User: The target is a Transposase Tn5 dimerisation domain-containing protein from Gammaproteobacteria.

Target sequence: MLARECPDASCHIVFTEEEWKVAYMMAHHKKPPNKPIPLSKMLNLIAQFGGYLNRKNDGEPGPTAIWIGLQRLRNFIKAKNVYDGISI

Starting nanobody, numbered sequentially along the chain: QVQLQESGGGLVQPGGSLRLSCAASGRVSSTYAMSWFRQAPGKEREFVAVADGRSGRTFYADSVQGRFTVSRDDAKNTVYLQMNSLKPEDTAVYYCAIGRHFASIFRSGYWGQGTQVTVSA

Backbone model:
């Protein structure tokens, strides 16, 4: 399911809360919202982690950028979980 | 539970062709994404092609665009990869992967065991 095929669905149909919240924080450097963001926006963020430039003329991100971005998102989550596991 | 079996790999000369098949057993919907990935020794697994069930569209990595064709037969729960004009850099283990959404394959997709493709003179 690419962004243009399901543009307005909530990202929770595909992604866990941890996944979309970590993606939001890594992309925006801000506290994530309490509600899931739209799936199209989530896929756009993930693709940017994978090298998608999100310029006006770039069109929608393709599977290669999404796949690379998903691998990077997994690594972001691993790092966060290590940090959280060093709890005080 | 879905189990996947790839077949059709082998040794081929540059410029040759191969057709890979991946048959799925278990509960698979025509809306699932059926995709191919590959992994060369010492490299990360990379995306090759996807036949997206929801949109009916196909997408390819740039490195294979125009040479490879992904197709699916939903009646047989099978995805195919026709590989033409093969190059030595196409040498890899090829994996099929199936999931409810392409973006969820990494976390919760079903993966085959892989089939070796070797392209050498």
């Amino acid at each position: 399911m690419l962004a243009r095929e399901c543009p307005d669905a909530s990202c929770h149909i595909v992604f866990t809360e941890e996944e979309w919240k970590v993606a939001y924080m890594m992309a925006h450097h801000k506290k994530p919202p309490n509600k899931p963001i739209p799936l199209s926006k989530m896929l756009n963020l993930i693709a940017q982690f994978g090298g998608y430039l999100n310029r006006k003329n770039d069109g929608e991100p393709g599977p290669t950028a999404i796949w690379i971005g998903l691998q990077r998102l997994r690594n972001f989550i691993k790092a966060k979980n290590v940090y959280d596991g060093i709890s005080i | 539970q879905v189990q996947l079996q790839e077949s059709g790999g082998g040794l081929v000369q540059p410029g040759g062709s191969l057709r890979l098949s991946c048959a799925a057993s278990g509960r698979v919907s025509s809306t699932y994404a059926m995709s191919w990935f590959r992994q060369a020794p010492g490299k990360e697994r990379e995306f090759v092609a996807v036949a997206d069930g929801r949109s009916g569209r196909t997408f390819y990595a740039d490195s294979v665009q125009g040479r490879f064709t992904v197709s699916r037969d939903d009646a047989k729960n099978t995805v195919y990869l026709q590989m033409n004009s093969l190059k030595p850099e196409d040498t890899a283990v090829y994996y099929c992967a199936i999931g409810r959404h392409f973006a969820s394959i990494f976390r919760s997709g079903y993966w085959g065991q892989g089939t070796q493709v070797t392209v050498s003179a």

All structures and effects on binding here are a model's predictions, not measurements.

The first variant changes the binder's serine 55 to isoleucine. This CDR2 serine rests against the target's Glu5. Does the replacement push predicted affinity up or down?

Advisor: Up, and this variant becomes the baseline. Ile55 has no consistent contact with the target in this model, so the contacts don't explain the gain.

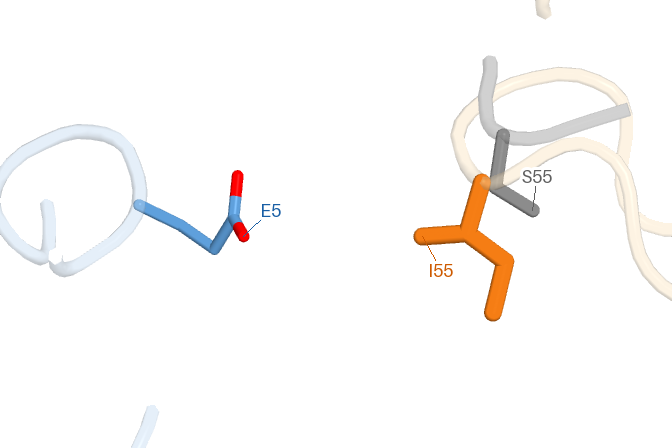
Serine 55 to isoleucine near target Glu5, with the old side chain gray, the new one orange and target residues blue. In every panel, a dashed line is a polar contact in that particular model; only those that persist from model to model count as bonds in the text.

User: Two CDR3 replacements come together: glycine 99 to serine and serine 104 to threonine. Gly99 has no stable target contact, and Ser104 only grazes the target's Val14. Describe the predicted binding compared with the baseline.

Advisor: It is predicted to be tighter, and both replacements carry forward. Ser99 still makes no stable contact, while Thr104 settles against Val14. The binder's Ile105 also gains contact with target Trp67, and Phe106 with target Gln71. Threonine's extra methyl group plausibly suits the nonpolar valine, but neither replacement can be credited alone.

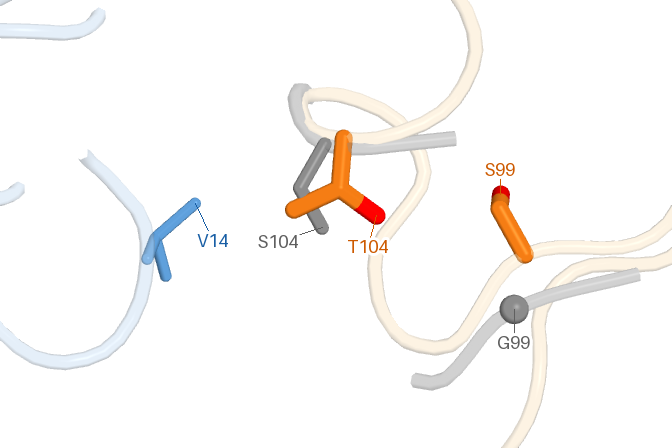
Serine 104 to threonine and glycine 99 to serine, with target Val14.

User: Val50 in CDR2 sits against Pro63, in a target helix. How would you describe the predicted impact of valine 50 to histidine?

Advisor: Strongly negative, so Val50 stays. His50 touches target Met1 instead of Pro63. The binder's Arg45 and Phe106 pick up target Trp67 and Leu70, respectively, without making up for it. A larger, polar ring probably fits poorly where valine meets the nonpolar proline.

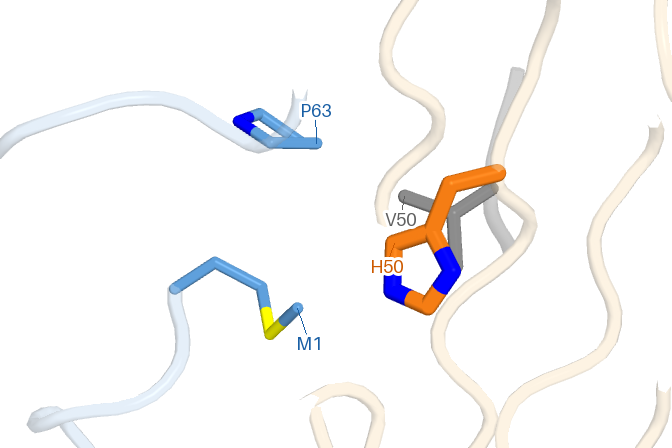
Valine 50 to histidine, with target Met1 and Pro63.

User: Asp52 in CDR2 has no lasting target contact, while Phe102 in CDR3 lies against the target's Pro63 and Ile66. Predicted gain, loss or no change from aspartate 52 to leucine with phenylalanine 102 to leucine?

Advisor: A large predicted loss, and neither is kept. The model cannot place this binder reliably, so there are no new contacts to read. Leucine may cover Pro63 and Ile66 less well than an aromatic ring, but either replacement could be responsible.

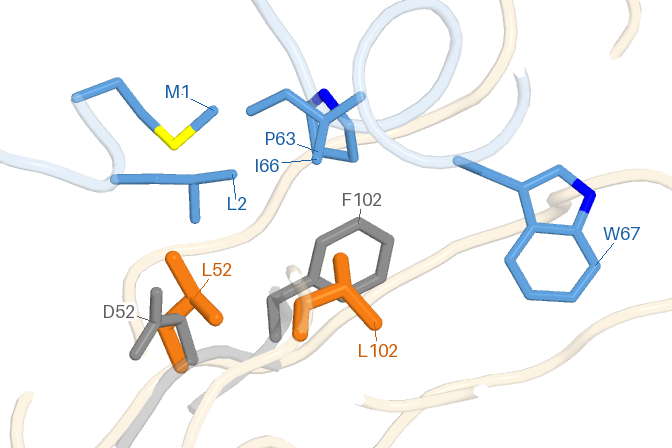
Phenylalanine 102 to leucine and aspartate 52 to leucine, laid onto the baseline's pose, with target residues including Pro63, Ile66 and Trp67.

User: Phe106 in CDR3 touches Trp67, Gln71 and Arg74 along one face of a target helix. Does phenylalanine 106 to leucine leave predicted binding intact?

Advisor: Yes, and it greatly improves the prediction, making this the new baseline. Leu106 keeps all three contacts and adds target Leu70, while the binder's framework Arg45 comes against Trp67. A compact, branched side chain probably nestles between the helix's side chains more easily than a broad, flat ring.

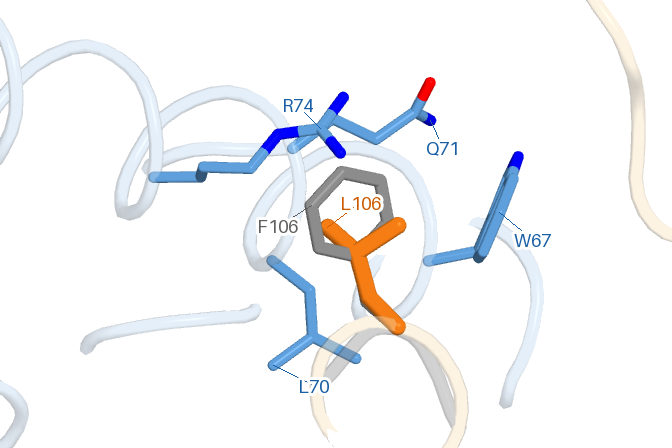
Phenylalanine 106 to leucine, with target Trp67, Leu70, Gln71 and Arg74.

User: I'd welcome your opinion on phenylalanine 102 to valine, at the ring that covers target Pro63 and Ile66. Is predicted affinity up or down?

Advisor: Far down in the prediction, so the baseline stands. Val102 loses both contacts and merely brushes target Leu70. Valine is hydrophobic too, but seems too short to fill this space.

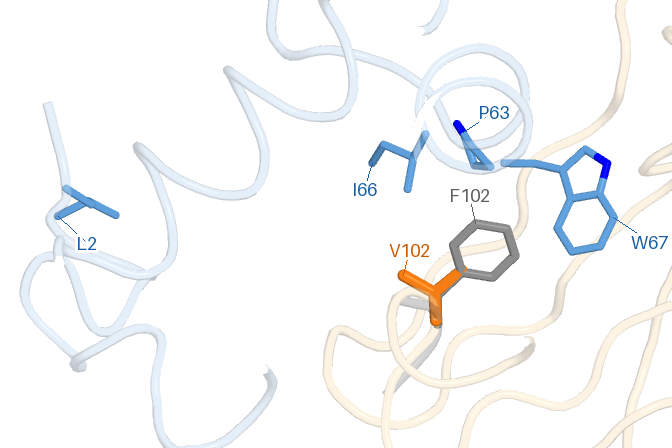
Phenylalanine 102 to valine, with target Leu2, Pro63, Ile66 and Trp67.

User: With phenylalanine 102 to asparagine, at that same contact with target Pro63 and Ile66, how is the variant expected to bind compared with the baseline?

Advisor: Its predicted binding is much weaker, and it is dropped. No dependable pose emerges. Asparagine is smaller and polar, and those nonpolar side chains would probably offer its amide little hydrogen bonding in exchange for the water it sheds.

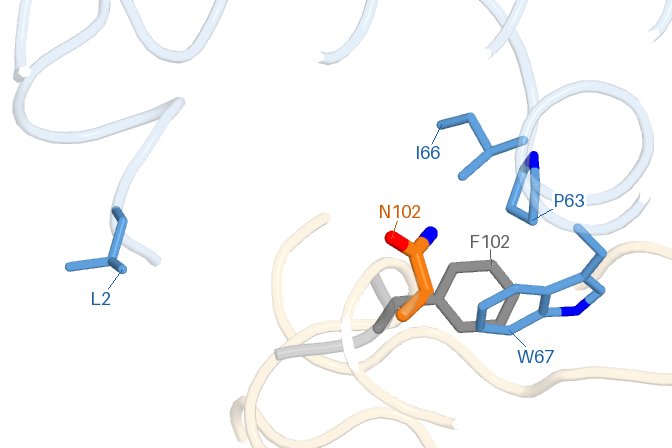
Phenylalanine 102 to asparagine, with target Leu2, Pro63, Ile66 and Trp67.

User: In CDR3, Ile105 leans on target Trp67, and Leu106 on Trp67, Leu70, Gln71 and Arg74. What is the predicted impact of isoleucine 105 to tryptophan with leucine 106 to phenylalanine?

Advisor: Very negative, most likely, and both are discarded. The model finds no convincing placement. This undoes the favorable replacement at 106 and adds bulk next door, so crowding against the helix is plausible. Tryptophan's own share is not isolated.

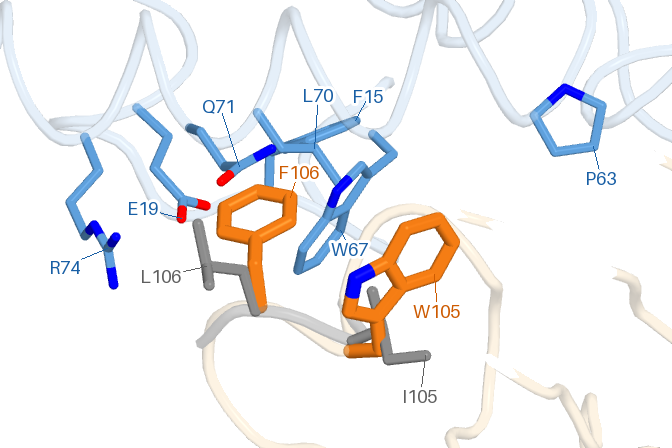
Leucine 106 to phenylalanine and isoleucine 105 to tryptophan, laid onto the baseline's pose, with target residues including Trp67, Leu70, Gln71 and Arg74.

User: Take phenylalanine 102 to leucine with leucine 106 to valine. Phe102 contacts target Pro63 and Ile66, and Leu106 contacts Trp67, Leu70, Gln71 and Arg74. Gain, loss or no change in the prediction?

Advisor: A large predicted loss, leaving the baseline as it is. Leu102 touches target Leu2 and Pro63 but misses Ile66, while Val106 keeps everything except Gln71. Both smaller side chains may underfill their sites, though the blame cannot be divided.

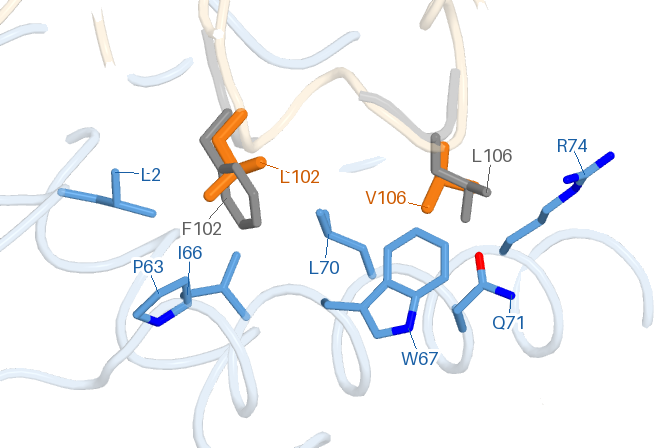
Leucine 106 to valine and phenylalanine 102 to leucine, with target residues including Leu2, Pro63, Ile66 and Gln71.

User: Arg107 in CDR3 forms a salt bridge with target Glu19, hydrogen-bonds to the backbone of Val14 and rests on Thr16. Does arginine 107 to glycine leave predicted binding intact?

Advisor: No, it impairs predicted binding, so arginine stays. Gly107 loses all of these interactions and only skims target Arg74. The likely cost is the long, positively charged side chain that links an acid and a backbone group at once.

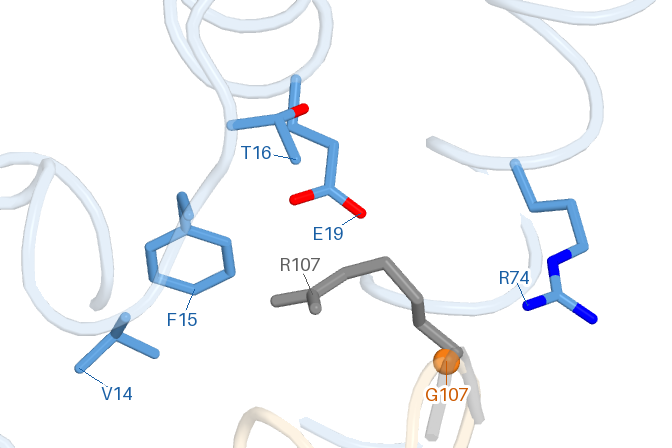
Arginine 107 to glycine, with target Val14, Phe15, Thr16, Glu19 and Arg74.

User: Tyr32 in CDR1 makes no regular contact with the target. Does tyrosine 32 to aspartate move predicted affinity up or down?

Advisor: Neither direction, the prediction suggests, and it is not adopted. Asp32 also stays clear of the target, which probably explains why the new charge is tolerated. The binder's Arg45 loses its contact with target Trp67 at no evident cost.

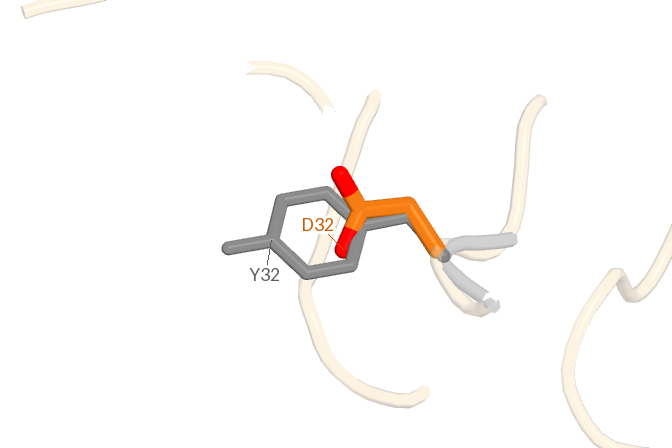
Tyrosine 32 to aspartate, with no target residue close enough to be drawn.

User: Consider arginine 107 to valine, where the arginine engages target Val14, Thr16 and Glu19. Describe its modelled binding against the baseline.

Advisor: It is modelled as weaker and is set aside. Val107 hardly reaches Glu19, and both the salt bridge and the hydrogen bond disappear. Together with the glycine variant, this suggests that the site needs reach and polar chemistry, which a small hydrophobic group cannot supply.

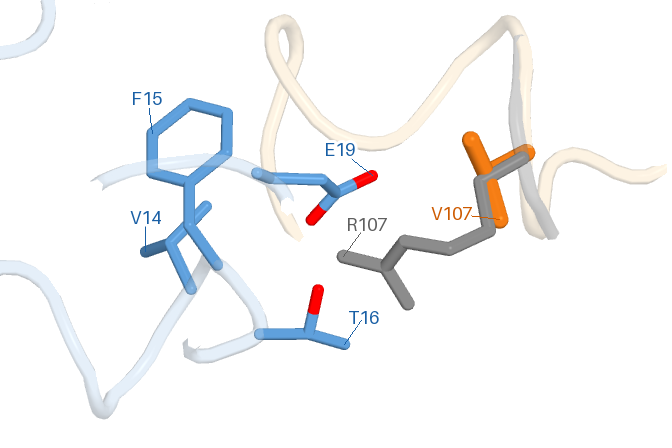
Arginine 107 to valine, with target Val14, Phe15, Thr16 and Glu19.

User: How would you describe the expected impact of phenylalanine 102 to tryptophan, at the position facing target Pro63 and Ile66?

Advisor: Strongly negative in the prediction, so Phe102 remains. Trp102 touches both residues, so those contacts don't explain the drop. The binder's Arg45 leaves target Trp67, but that also happens harmlessly in the Asp32 variant. Since smaller side chains fare badly too, the site probably favors phenylalanine's particular size and shape.

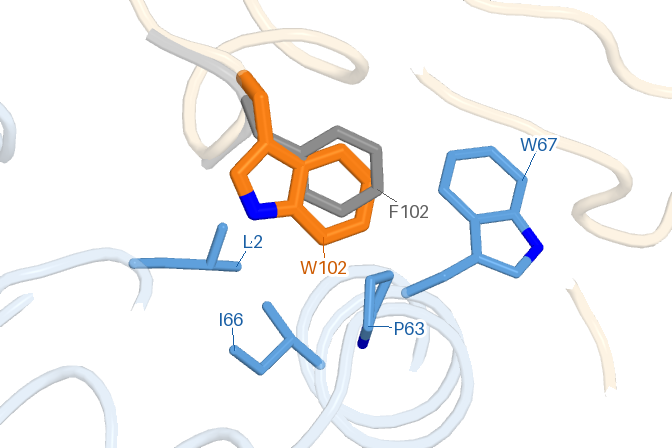
Phenylalanine 102 to tryptophan, with target Leu2, Pro63, Ile66 and Trp67.

User: Phe59 in CDR2 also lies on target Pro63. Predicted gain, loss or no change from phenylalanine 59 to methionine?

Advisor: Essentially no predicted change, and the baseline holds. Met59 maintains the contact with Pro63, so an aromatic ring appears unnecessary here.

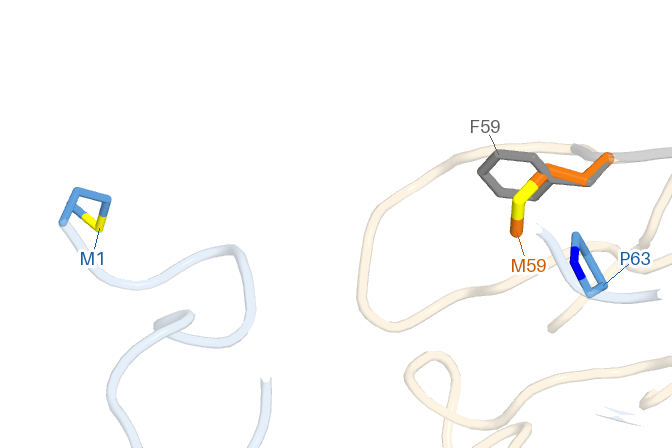
Phenylalanine 59 to methionine, with target Met1 and Pro63.

User: Does phenylalanine 59 to aspartate, at that same contact with target Pro63, leave predicted binding intact?

Advisor: Yes, predicted binding is essentially untouched, and Phe59 is retained. Asp59 still meets Pro63. Tolerance of a short, charged side chain suggests that this position is partly exposed and contributes little, although it touches the same proline as the more sensitive Val50 and Phe102.

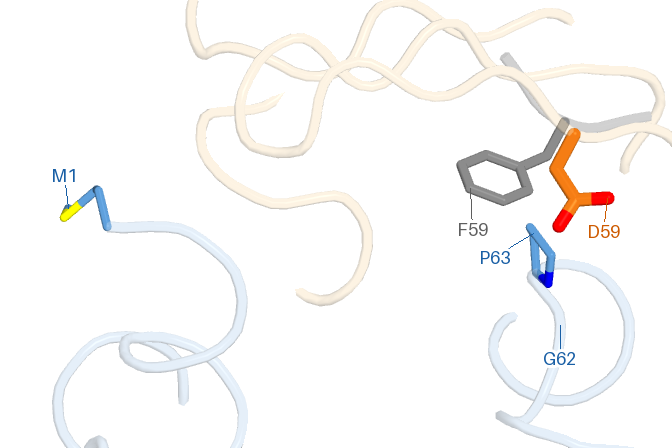
Phenylalanine 59 to aspartate, with target Met1, Gly62 and Pro63.

User: What is your view of isoleucine 105 to valine, where the isoleucine touches target Trp67? Up or down in predicted affinity?

Advisor: Neither, by the prediction, so Ile105 stays. Val105 still reaches Trp67. Both side chains are branched and nonpolar, and isoleucine's extra carbon apparently adds little.

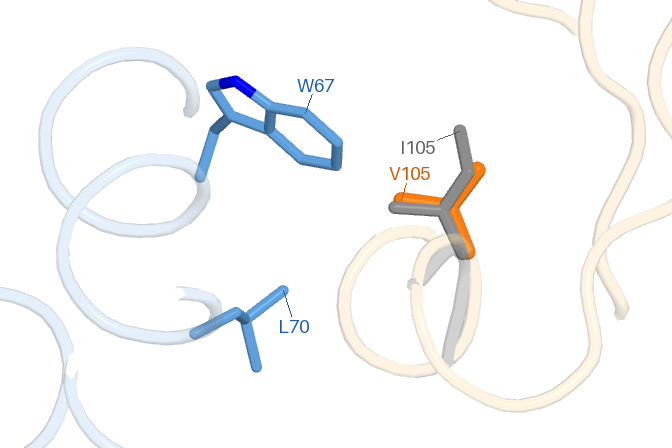
Isoleucine 105 to valine, with target Trp67 and Leu70.

User: In the baseline, Arg54 of CDR2 forms a salt bridge with target Glu5, and Arg107 engages target Val14, Thr16 and Glu19. How is arginine 54 to tyrosine with arginine 107 to isoleucine expected to bind by comparison?

Advisor: Much more weakly, the model predicts, and neither is kept. Tyr54 has no persistent contact, and Ile107 touches Glu19 without any charge pairing. Both salt bridges and the hydrogen bond to Val14 are gone. The earlier variants make position 107 a likely contributor, but the tyrosine's part is unknown.

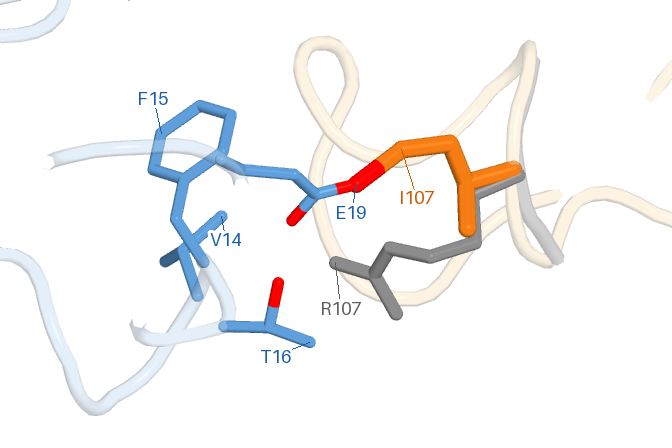
Arginine 107 to isoleucine, with target Val14, Phe15, Thr16 and Glu19.

User: Ala103 in CDR3 is tucked against Phe15, in a target loop. What is the predicted impact of alanine 103 to serine?

Advisor: Sharply negative, most likely, so alanine stays. Ser103 makes no stable contact, the binder shifts to a different pose, and its Arg45 loses target Trp67. A hydroxyl may be poorly accommodated where a methyl group meets the aromatic ring, though the shift makes a local explanation uncertain.

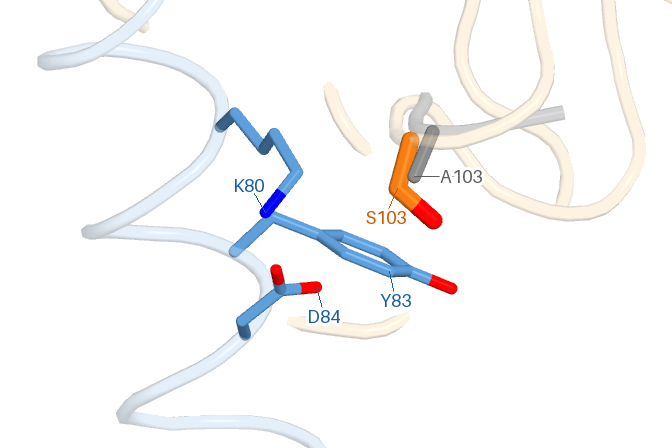
Alanine 103 to serine, with the old binder laid onto the new pose and target Lys80, Tyr83 and Asp84 drawn.

User: Predicted gain, loss or no change from arginine 54 to serine, at the salt bridge with target Glu5?

Advisor: No appreciable predicted change, and the baseline stays. Ser54 loses the salt bridge and gains no steady contact. Glu5 lies in a loop near the target's N-terminus, where an exposed charge pair may be worth little. Losing this bridge alone therefore seems unlikely to explain the large drop with Tyr54 and Ile107.

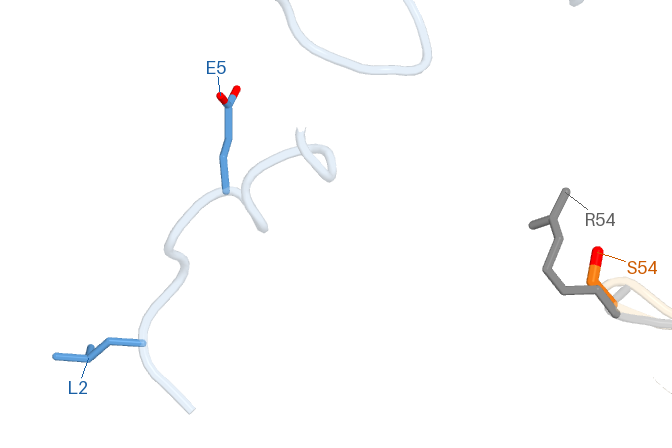
Arginine 54 to serine, with target Leu2 and Glu5.

User: Which design comes out best overall?

Advisor: The one combining serine 55 to isoleucine, glycine 99 to serine, serine 104 to threonine and phenylalanine 106 to leucine. It has a confidently modelled interface and is predicted to bind far better than the start.

Its sequence is: QVQLQESGGGLVQPGGSLRLSCAASGRVSSTYAMSWFRQAPGKEREFVAVADGRIGRTFYADSVQGRFTVSRDDAKNTVYLQMNSLKPEDTAVYYCAISRHFATILRSGYWGQGTQVTVSA

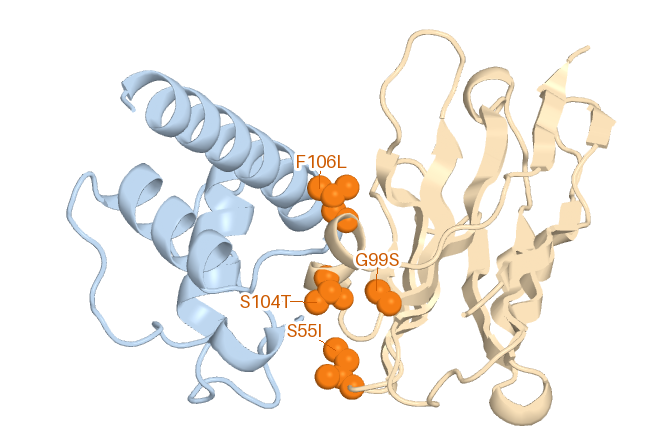
The whole final complex, with the target pale blue, the binder pale orange and side chains that differ from the start as orange spheres.

User: What does this target want from a binder?

Advisor: The predictions favor closely fitted nonpolar side chains on the target helix running from Pro63 to Arg74. In the binder, that means phenylalanine at 102 against Pro63 and Ile66, leucine at 106 against Trp67, Leu70, Gln71 and Arg74, and valine at 50 against Pro63. Isoleucine or valine serves at 105. Framework Phe37, Phe47 and Trp111 also contact target Trp67, though no variant tests them.

Beside that helix, the predictions favor alanine at 103 against target Phe15, and arginine at 107 to pair with Glu19 and the Val14 backbone. Thr104 against Val14 is favored only jointly with Ser99. Ile55 helps for unclear reasons, though it touches target Met1 in the final model. Positions 32, 54 and 59 tolerate the single replacements tried.

The predictions argue against shrinking or enlarging Phe102, restoring phenylalanine at 106, putting histidine at 50 or serine at 103, and trading Arg107 for a small or nonpolar residue.